# Nanobody mutations against a peptidase C39-like protein

The target was a bacterial peptidase C39-like domain-containing protein.

Target sequence: MTKVLHEIPYFSQWETKELANDFLNRKITAKDDPKWMDSGADSPEEYEDWSWNICGMACLKMILVKKFGGNYRTVELAKKCESYGGYRQYENKIDGLFYHPFCRFLSSEFKIKTKVYRFFLTLEGIKREVKKERHFIVSVNPAIKCAKNTPKYKGGHLVLITGFDEEKRTLILHNPSGLYGESRKGF

Starting nanobody, numbered sequentially along the chain: QVQLQESGGGLVQPGGSLRLSCSASGSDFELYSMGWYRQALGKQRELVANINTLGYTSYIDSVKGRFTISRDNAKNMVYLQMNSLKPEDTAVYFCNAFTASSDRRKRYQEYWGQGTQVTVSS

Folding the sequences together gives this model.
């Protein structure tokens, strides 16, 4: 019986991760993030629009830094992913992340092979992929937390599985909207 | 509505220091995210430093360690302390403010000062 932990650097979906709770509690908007330009956004308003929708790009950034090193800007990644159809904009809304265009984006730009699971994946299936050192991004949708059948083609909130601990019966993960790395979810 | 007035620019030798000030008129100064931008001749305006409503700051790499942004909400003032000035810091410096309120009923409003010239030469 094992504990598996991938050594993956943590990156928030917001540039100033210490402000995440202030954003989530609506004390301030993401426009008030002084580091908004570091994301690759062209304005604080564009950053506000994107930063709430880029949990998947933060997960990707964590994977890219682990695999290749370097620096990646989350809004810059999002705009490139959008050019593949991973995000769609209309009026005052950004829809996404759409998984099949995201897979094409990863394959084309980074030569990363991916697989999409649209239905229940067993806990043992997740552990198997993690043991193989495969990166796994999981949707954490509030409706799914309430155990309702709500199949969607776009993701809700996305987190990166970084390991598991059999003794504590927990999955280990990075939550892009959290304050720090390593969070745990019981199983 | 907010009006912004910069001061403190001038001519300084390389290695010198200047302190820019930005006076804001209008209500609710504490609700504005503030920043300094600069525009050198023939170039696009670029961000230099930001300070948010909670006092968090950010700087572009070329000024980190040399420039310090600060705010005084009681006096409706934003400052840019510029130390170890270099010729490439020569530009017109603009104070910027925008509403960072979480109240979505408020329109996004962005305000600029008229600018103050900073010249770094021997």
């Amino acid at each position: 019986m094992t504990k598996v932990l991938h050594e993956i650097p943590y990156f928030s979906q917001w540039e100033t991760k210490e402000l995440a709770n202030d954003f989530l509690n609506r004390k301030i908007t993401a426009k008030d993030d002084p580091k908004w330009m570091d994301s690759g956004a062209d304005s604080p308003e564009e950053y506000e629009d994107w930063s709430w929708n880029i949990c998947g790009m933060a997960c990707l950034k964590m994977i890219l830094v682990k695999k290749f090193g370097g620096n990646y800007r989350t809004v810059e990644l999002a705009k490139k992913c959008e050019s593949y159809g991973g995000y769609r904009q209309y009026e005052n809304k950004i829809d996404g992340l759409f998984y099949h265009p995201f897979c094409r984006f990863l394959s084309s730009e980074f030569k990363i092979k991916t697989k999409v699971y649209r239905f229940f994946l067993t806990l043992e299936g997740i552990k198997r992929e993690v043991k193989k050192e495969r990166h796994f991004i999981v949707s954490v949708n509030p409706a799914i937390k309430c155990a309702k059948n709500t199949p969607k083609y776009k993701g809700g909130h996305l987190v990166l599985i970084t390991g598991f601990d059999e003794e504590k019966r927990t999955l280990i993960l990075h939550n892009p909207s959290g304050l720090y790395g390593e969070s745990r979810k019981g199983f | 509505q907010v009006q912004l007035q910069e001061s403190g620019g001038g001519l300084v030798q390389p290695g010198g220091s200047l302190r820019l000030s930005c006076s804001a008129s209008g209500s609710d100064f504490e609700l504005y995210s503030m920043g300094w931008y600069r525009q050198a001749l023939g170039k696009q305006r670029e961000l230099v430093a930001n300070i948010n409503t909670l006092g968090y700051t950010s700087y572009i790499d070329s000024v980190k360690g040399r420039f310090t942004i600060s705010r005084d909400n009681a006096k409706n003032m934003v400052y840019l302390q510029m130390n170890s000035l270099k010729p490439e810091d020569t530009a017109v410096y603009f104070c910027n403010a925008f509403t960072a309120s979480s109240d979505r009923r408020k329109r996004y409003q962005e305000y600029w000062g008229q600018g103050t010239q900073v010249t770094v030469s021997s």

All structures and binding outcomes described here were computed, not measured.

## The CDR2 flank and the base of CDR3

The first design changed the binder's serine 58 to arginine. This CDR2 serine lay against the target's loop residues Pro34 and Lys35. The result was a large predicted loss relative to the starting nanobody, which remained the running best. No reliable binding arrangement emerged, perhaps because a long, positive side chain was crowded against the loop and repelled by Lys35.

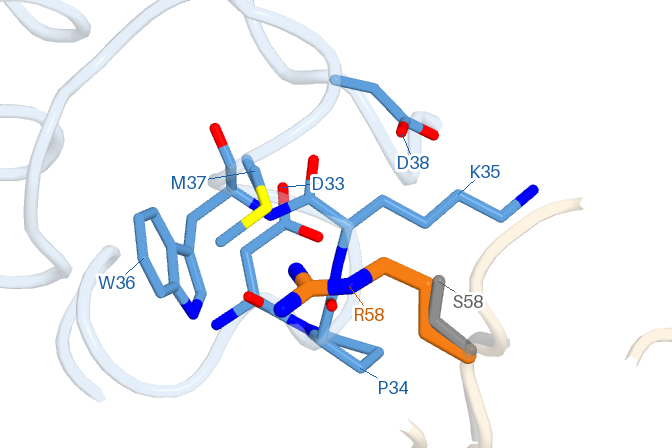
Serine 58 to arginine, overlaid on the earlier pose near target Pro34 and Lys35, with the old side chain gray, the new one orange and target residues blue. Dashes in these pictures mark polar contacts in a single prediction; the text follows the consensus of the predictions, so the two can differ.

The second design combined tyrosine 108 to threonine with glutamate 110 to histidine, both in CDR3. Tyr108 had rested on the target's Lys31 and Glu45, while Glu110 made no lasting contact. The pair ranked higher and became the running best. Thr108 hydrogen-bonded to Lys31 and still touched Glu45, His110 hydrogen-bonded to Glu45, and the binder's Arg104 gained a salt bridge to target Glu48. Replacing an acid with a hydrogen-bond donor plausibly suited this acidic helix, although neither mutation could be credited alone.

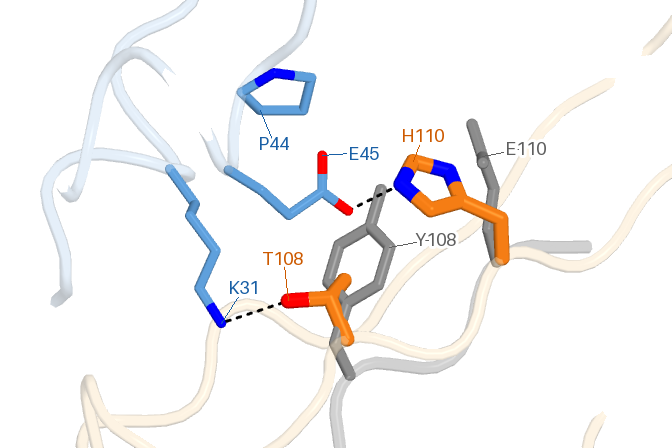
Tyrosine 108 to threonine and glutamate 110 to histidine, with target Lys31, Pro44 and Glu45.

## Around target Asp32 and the neighboring helices

Next came alanine 100 to serine, at a CDR3 position that sat against the target's Asp32. This design ranked far below the running best. Ser100 formed a hydrogen bond to Asp32, and Ser58 gained one to the target's Pro34 backbone. However, the binder's Thr53 lost its backbone and side-chain bonds to Asp32, and its Asn52 came away from Pro34. The new hydroxyl may have competed for an aspartate that was already well paired.

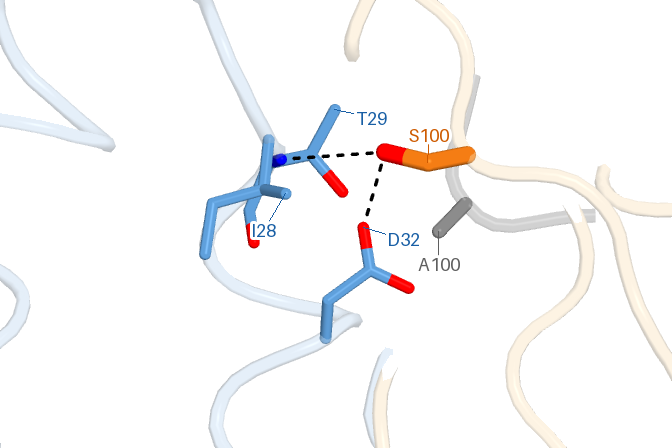
Alanine 100 to serine, with target Ile28, Thr29 and Asp32.

In CDR2, leucine 54 to methionine was paired with tyrosine 56 to arginine. Leu54 had touched the target's Ile28, and Tyr56 had covered Thr16, Leu19 and Pro34. A large predicted loss followed, and the complex could not be modelled with confidence. Arginine may have been a poor match for that largely nonpolar patch, but methionine could have contributed.

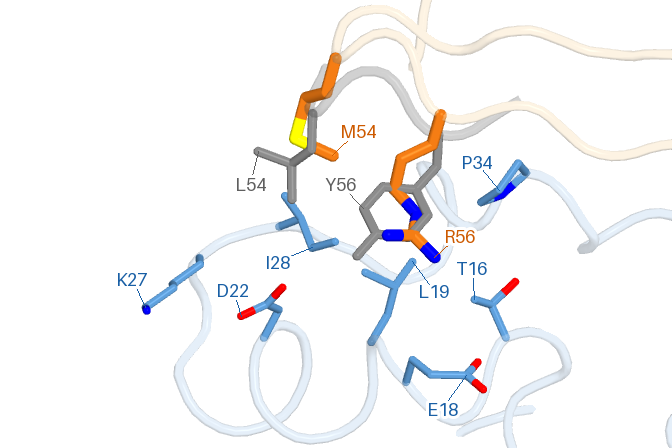
Leucine 54 to methionine and tyrosine 56 to arginine, near target Thr16, Leu19, Ile28 and Pro34.

## Along CDR3

Another design joined phenylalanine 98 to tyrosine with threonine 108 to asparagine. Phe98 had leaned on the target's Lys31 and Pro44, and Thr108 on Lys31 and Glu45. It ranked much worse, with no dependable placement on the target. The added ring hydroxyl may have lacked room, or asparagine may have missed threonine's hydrogen-bond geometry.

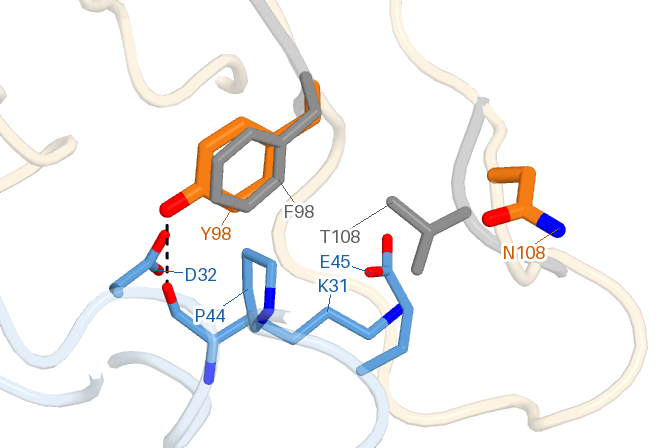
Phenylalanine 98 to tyrosine and threonine 108 to asparagine, near target Lys31, Pro44 and Glu45.

Threonine 108 to lysine then altered the same hydrogen-bond partner of target Lys31 on its own. The predicted loss was large, and the binding geometry became uncertain. Although lysine might have paired with Glu45, it probably brought too much length and a like charge next to Lys31.

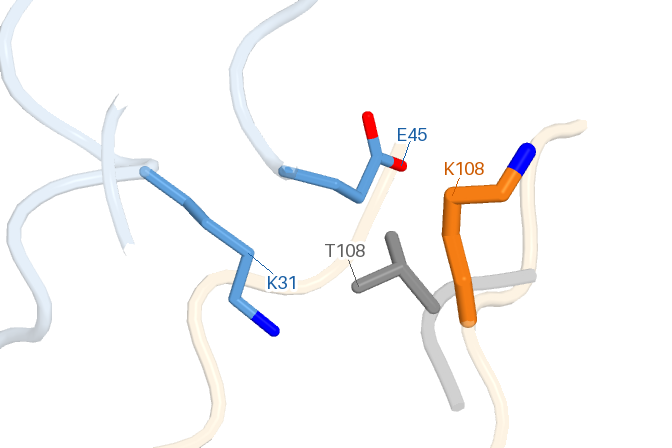
Threonine 108 to lysine, superposed on the earlier pose beside target Lys31 and Glu45.

The mutation arginine 105 to asparagine involved a CDR3 residue that only grazed the target's Lys93. The design ranked far lower than the running best. Asn105 made no persistent contact, and so small a difference did not explain the result. An effect on loop shape or overall charge was possible.

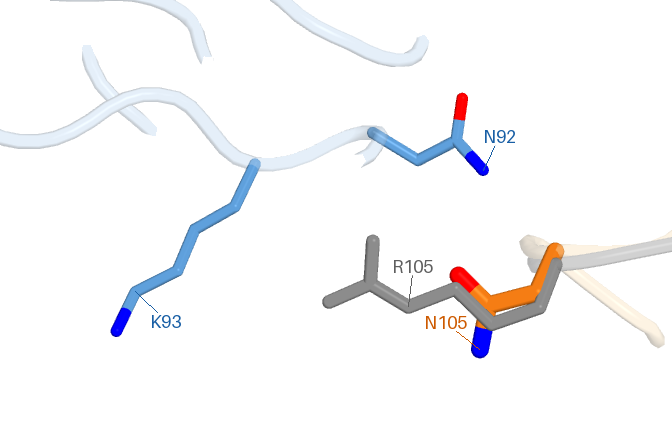
Arginine 105 to asparagine, with target Asn92 and Lys93.

## Facing the Pro34 loop

Two CDR2 mutations came together: asparagine 50 to serine and serine 58 to phenylalanine. Asn50 had lain against the target's Pro34 and hydrogen-bonded to its backbone, while Ser58 touched Pro34 and Lys35. The combination gave a large predicted loss and no trustworthy pose. Serine may have been too short to keep the backbone bond, or phenylalanine too bulky for the space.

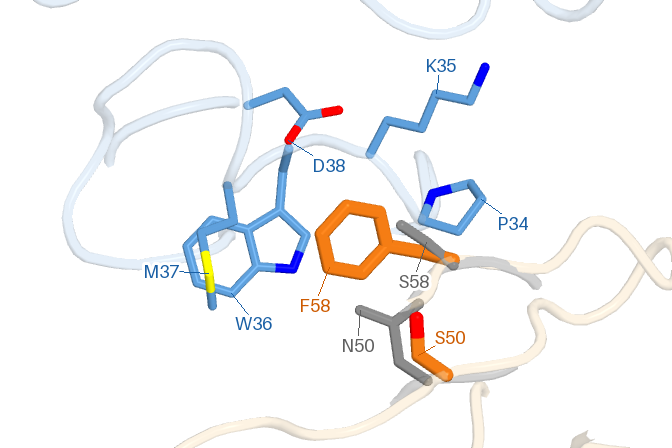
Asparagine 50 to serine and serine 58 to phenylalanine, near target Pro34 through Asp38.

Serine 58 to glycine removed the side chain that met target Pro34 and Lys35. This brought a predicted gain, and Gly58 joined Thr108 and His110 in the running best. Glycine only brushed Pro34, Lys35 and Met37. Together with the arginine and phenylalanine results, this suggested that clearance mattered more here than direct contact, though backbone flexibility might also have helped.

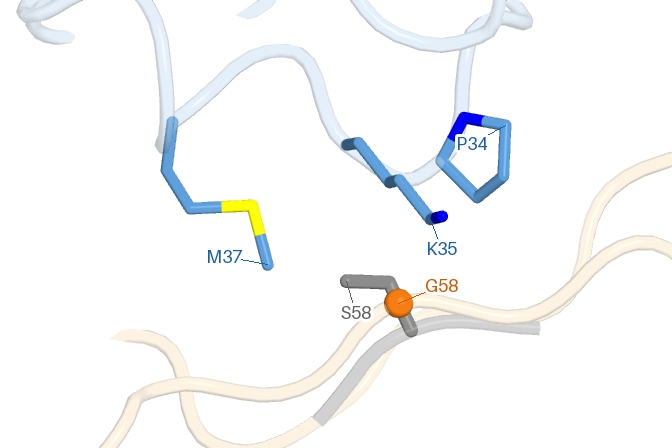
Serine 58 to glycine, with target Pro34, Lys35 and Met37.

## The interface rim

In CDR3, arginine 104 to tyrosine replaced a residue that formed a salt bridge with the target's Glu48 and lay across Thr29 and Trp52, but also approached the positive Arg26. The ranking was essentially unchanged, and arginine was kept. Tyr104 made only glancing contact with Glu48. Relief of the repulsion from Arg26 may have offset the lost interactions.

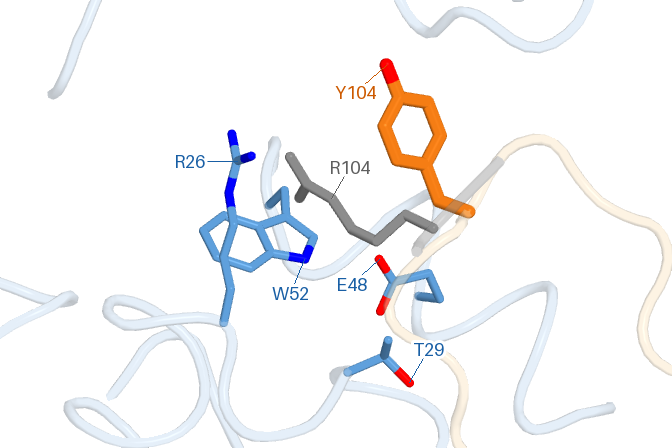
Arginine 104 to tyrosine, with target Arg26, Thr29, Glu48 and Trp52.

Leucine 54 to phenylalanine enlarged a CDR2 residue that, in the running best, skimmed the target's Leu19, Asp22, Lys27 and Ile28. This design ranked worse. The ring settled onto Leu19, Asp22 and Ile28, binder Tyr56 reached Glu18, and binder Asp61 and Lys64 formed salt bridges with target Arg73 and Asp38, respectively. Meanwhile, binder Thr53 lost its packing and backbone bond to Asp32, and Phe98 left Pro44. The ring apparently shifted the nanobody, trading central contacts for peripheral ones.

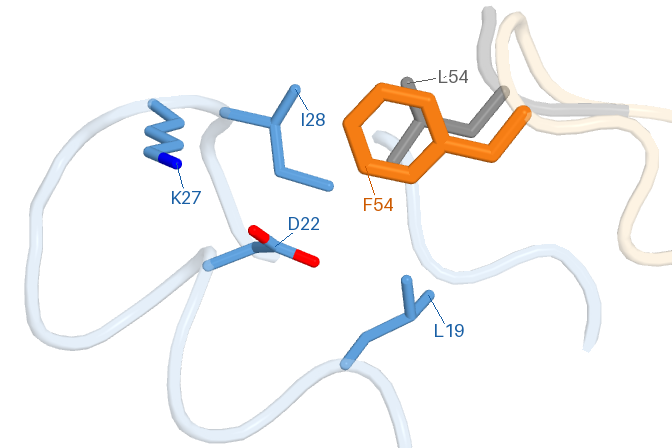
Leucine 54 to phenylalanine, with target Leu19, Asp22, Lys27 and Ile28.

## CDR2 and its CDR3 partners

Glycine 58 to lysine added a side chain where the binder lightly touched target Pro34, Lys35 and Met37. It ranked far lower, and no convincing complex was predicted. As with arginine, crowding and repulsion from Lys35 were likely causes.

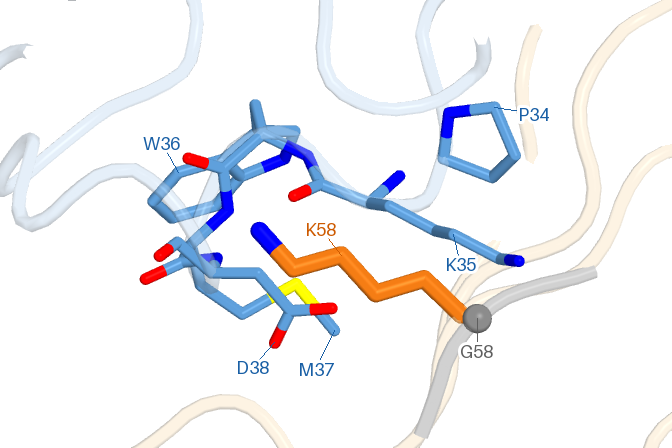
Glycine 58 to lysine, placed on the earlier pose near target Pro34, Lys35 and Met37.

The following design carried tyrosine 59 to arginine and arginine 104 to methionine. Tyr59, in CDR2, had just reached the target's Met37 and Asp38, while Arg104 held the salt bridge to Glu48. The outcome was a predicted loss. Neither new residue kept a stable contact, although the backbone of binder Ala100 gained a hydrogen bond to Thr29. Since tyrosine had been tolerated at 104, the missing salt bridge alone seemed an insufficient explanation.

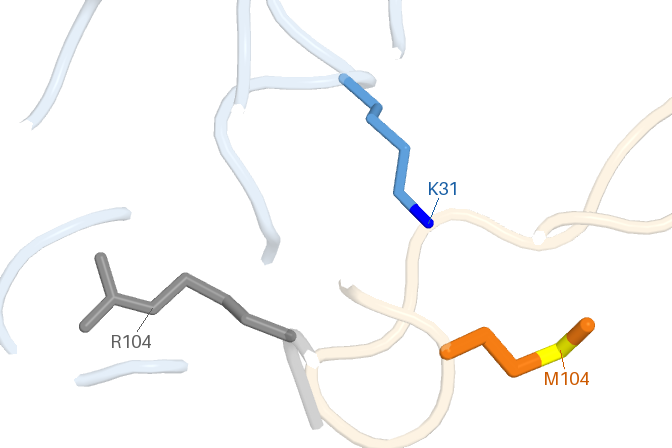
Arginine 104 to methionine near target Lys31, with the old binder overlaid on the new pose.

Tyrosine 56 to valine was combined with alanine 100 to serine. The tyrosine had spanned target Thr16, Leu19 and Pro34, and the alanine had abutted Asp32. The design ranked about level with the running best and was not carried forward. Val56 kept only Pro34, Ser100 hydrogen-bonded to Thr29 and Asp32, and binder Ile60 met Met37. Once again, Thr53 lost its bonds to Asp32 and Asn52 left Pro34. The Thr29 bond, Val56 or the Gly58 now present may have offset serine's earlier cost.

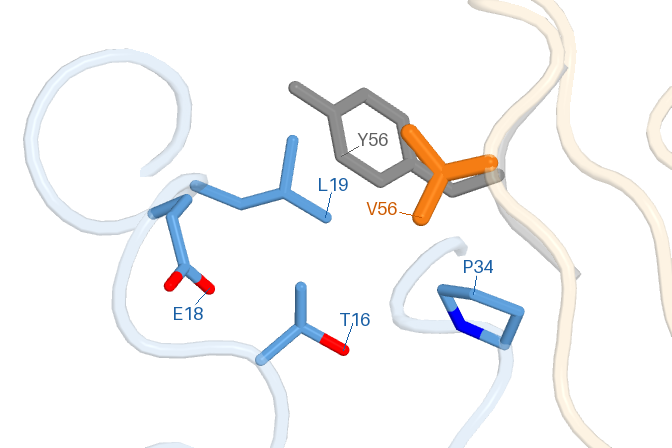
Tyrosine 56 to valine, with target Thr16, Glu18, Leu19 and Pro34.

## CDR1 and nearby loop positions

Serine 33 to glutamate, in CDR1, accompanied tyrosine 56 to lysine. Ser33 had hydrogen-bonded to the target's Asp32, and Tyr56 had covered the patch around Leu19 and Pro34. The predicted loss was large, leaving the nanobody's position unresolved. Glutamate probably repelled Asp32, and lysine may have suited the nonpolar patch poorly, but their effects could not be separated.

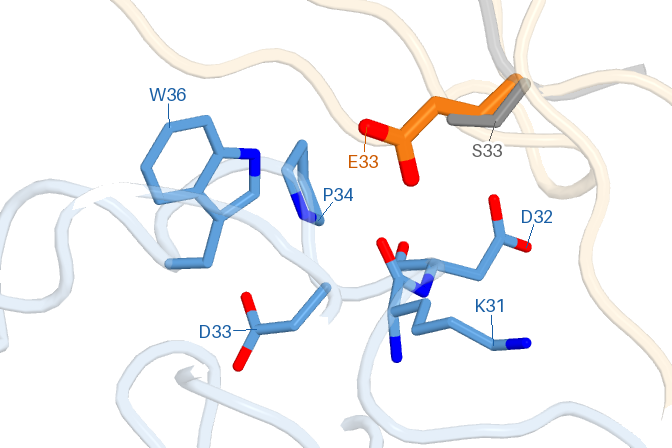
Serine 33 to glutamate, superposed on the earlier pose near target Lys31, Asp32 and Pro34.

Serine 101 to alanine removed a CDR3 hydroxyl from a residue in faint contact with target Thr29. The ranking showed no appreciable change, and serine was retained. Ala101 had no consistent partner, suggesting that this side chain contributed little.

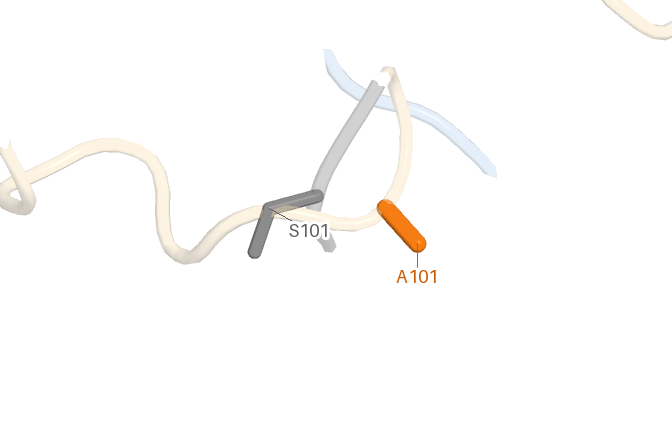
Serine 101 to alanine, with no target residue close enough to be drawn.

## What the target favored

The best design overall carried serine 58 to glycine, tyrosine 108 to threonine and glutamate 110 to histidine. It ranked far higher than the starting nanobody, and its interface was predicted with moderate confidence.

Final sequence: QVQLQESGGGLVQPGGSLRLSCSASGSDFELYSMGWYRQALGKQRELVANINTLGYTGYIDSVKGRFTISRDNAKNMVYLQMNSLKPEDTAVYFCNAFTASSDRRKRTQHYWGQGTQVTVSS

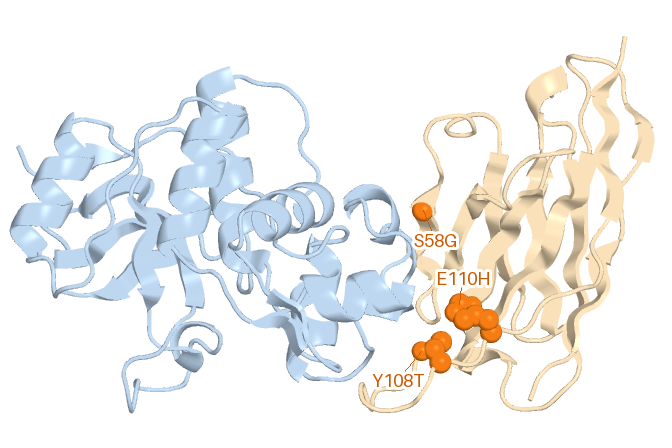
The final complex, with the target pale blue, the binder pale orange and the side chains that differ from the start as orange spheres.

The predictions favored a binder centered on the target's Asp32 and Pro34. Compact, neutral polar residues supplied the hydrogen bonds: binder Ser33 and Thr53 to Asp32, and Asn52 and Asn50 to the target backbone. Around them, binder Leu47 rested on Trp36 and Met37, Phe98 on Lys31 and Pro44, and Ala100 on Asp32. Position 56 appeared to suit an uncharged residue covering Pro34, and position 58 did best with glycine. Toward target Lys31 and Glu45, the favored pair was Thr108 with His110, while position 104 accepted arginine or tyrosine.

The predictions argued against long or bulky residues at 58, lysine at 108, phenylalanine at 54 and replacing Arg105 with asparagine. Serine at 100 depended on its context. Evidence against an acid at 33 or a positive charge at 56 came only from paired mutations. Above all, added contacts brought no predicted gain when they cost Thr53 its hydrogen bonding to the target's Asp32.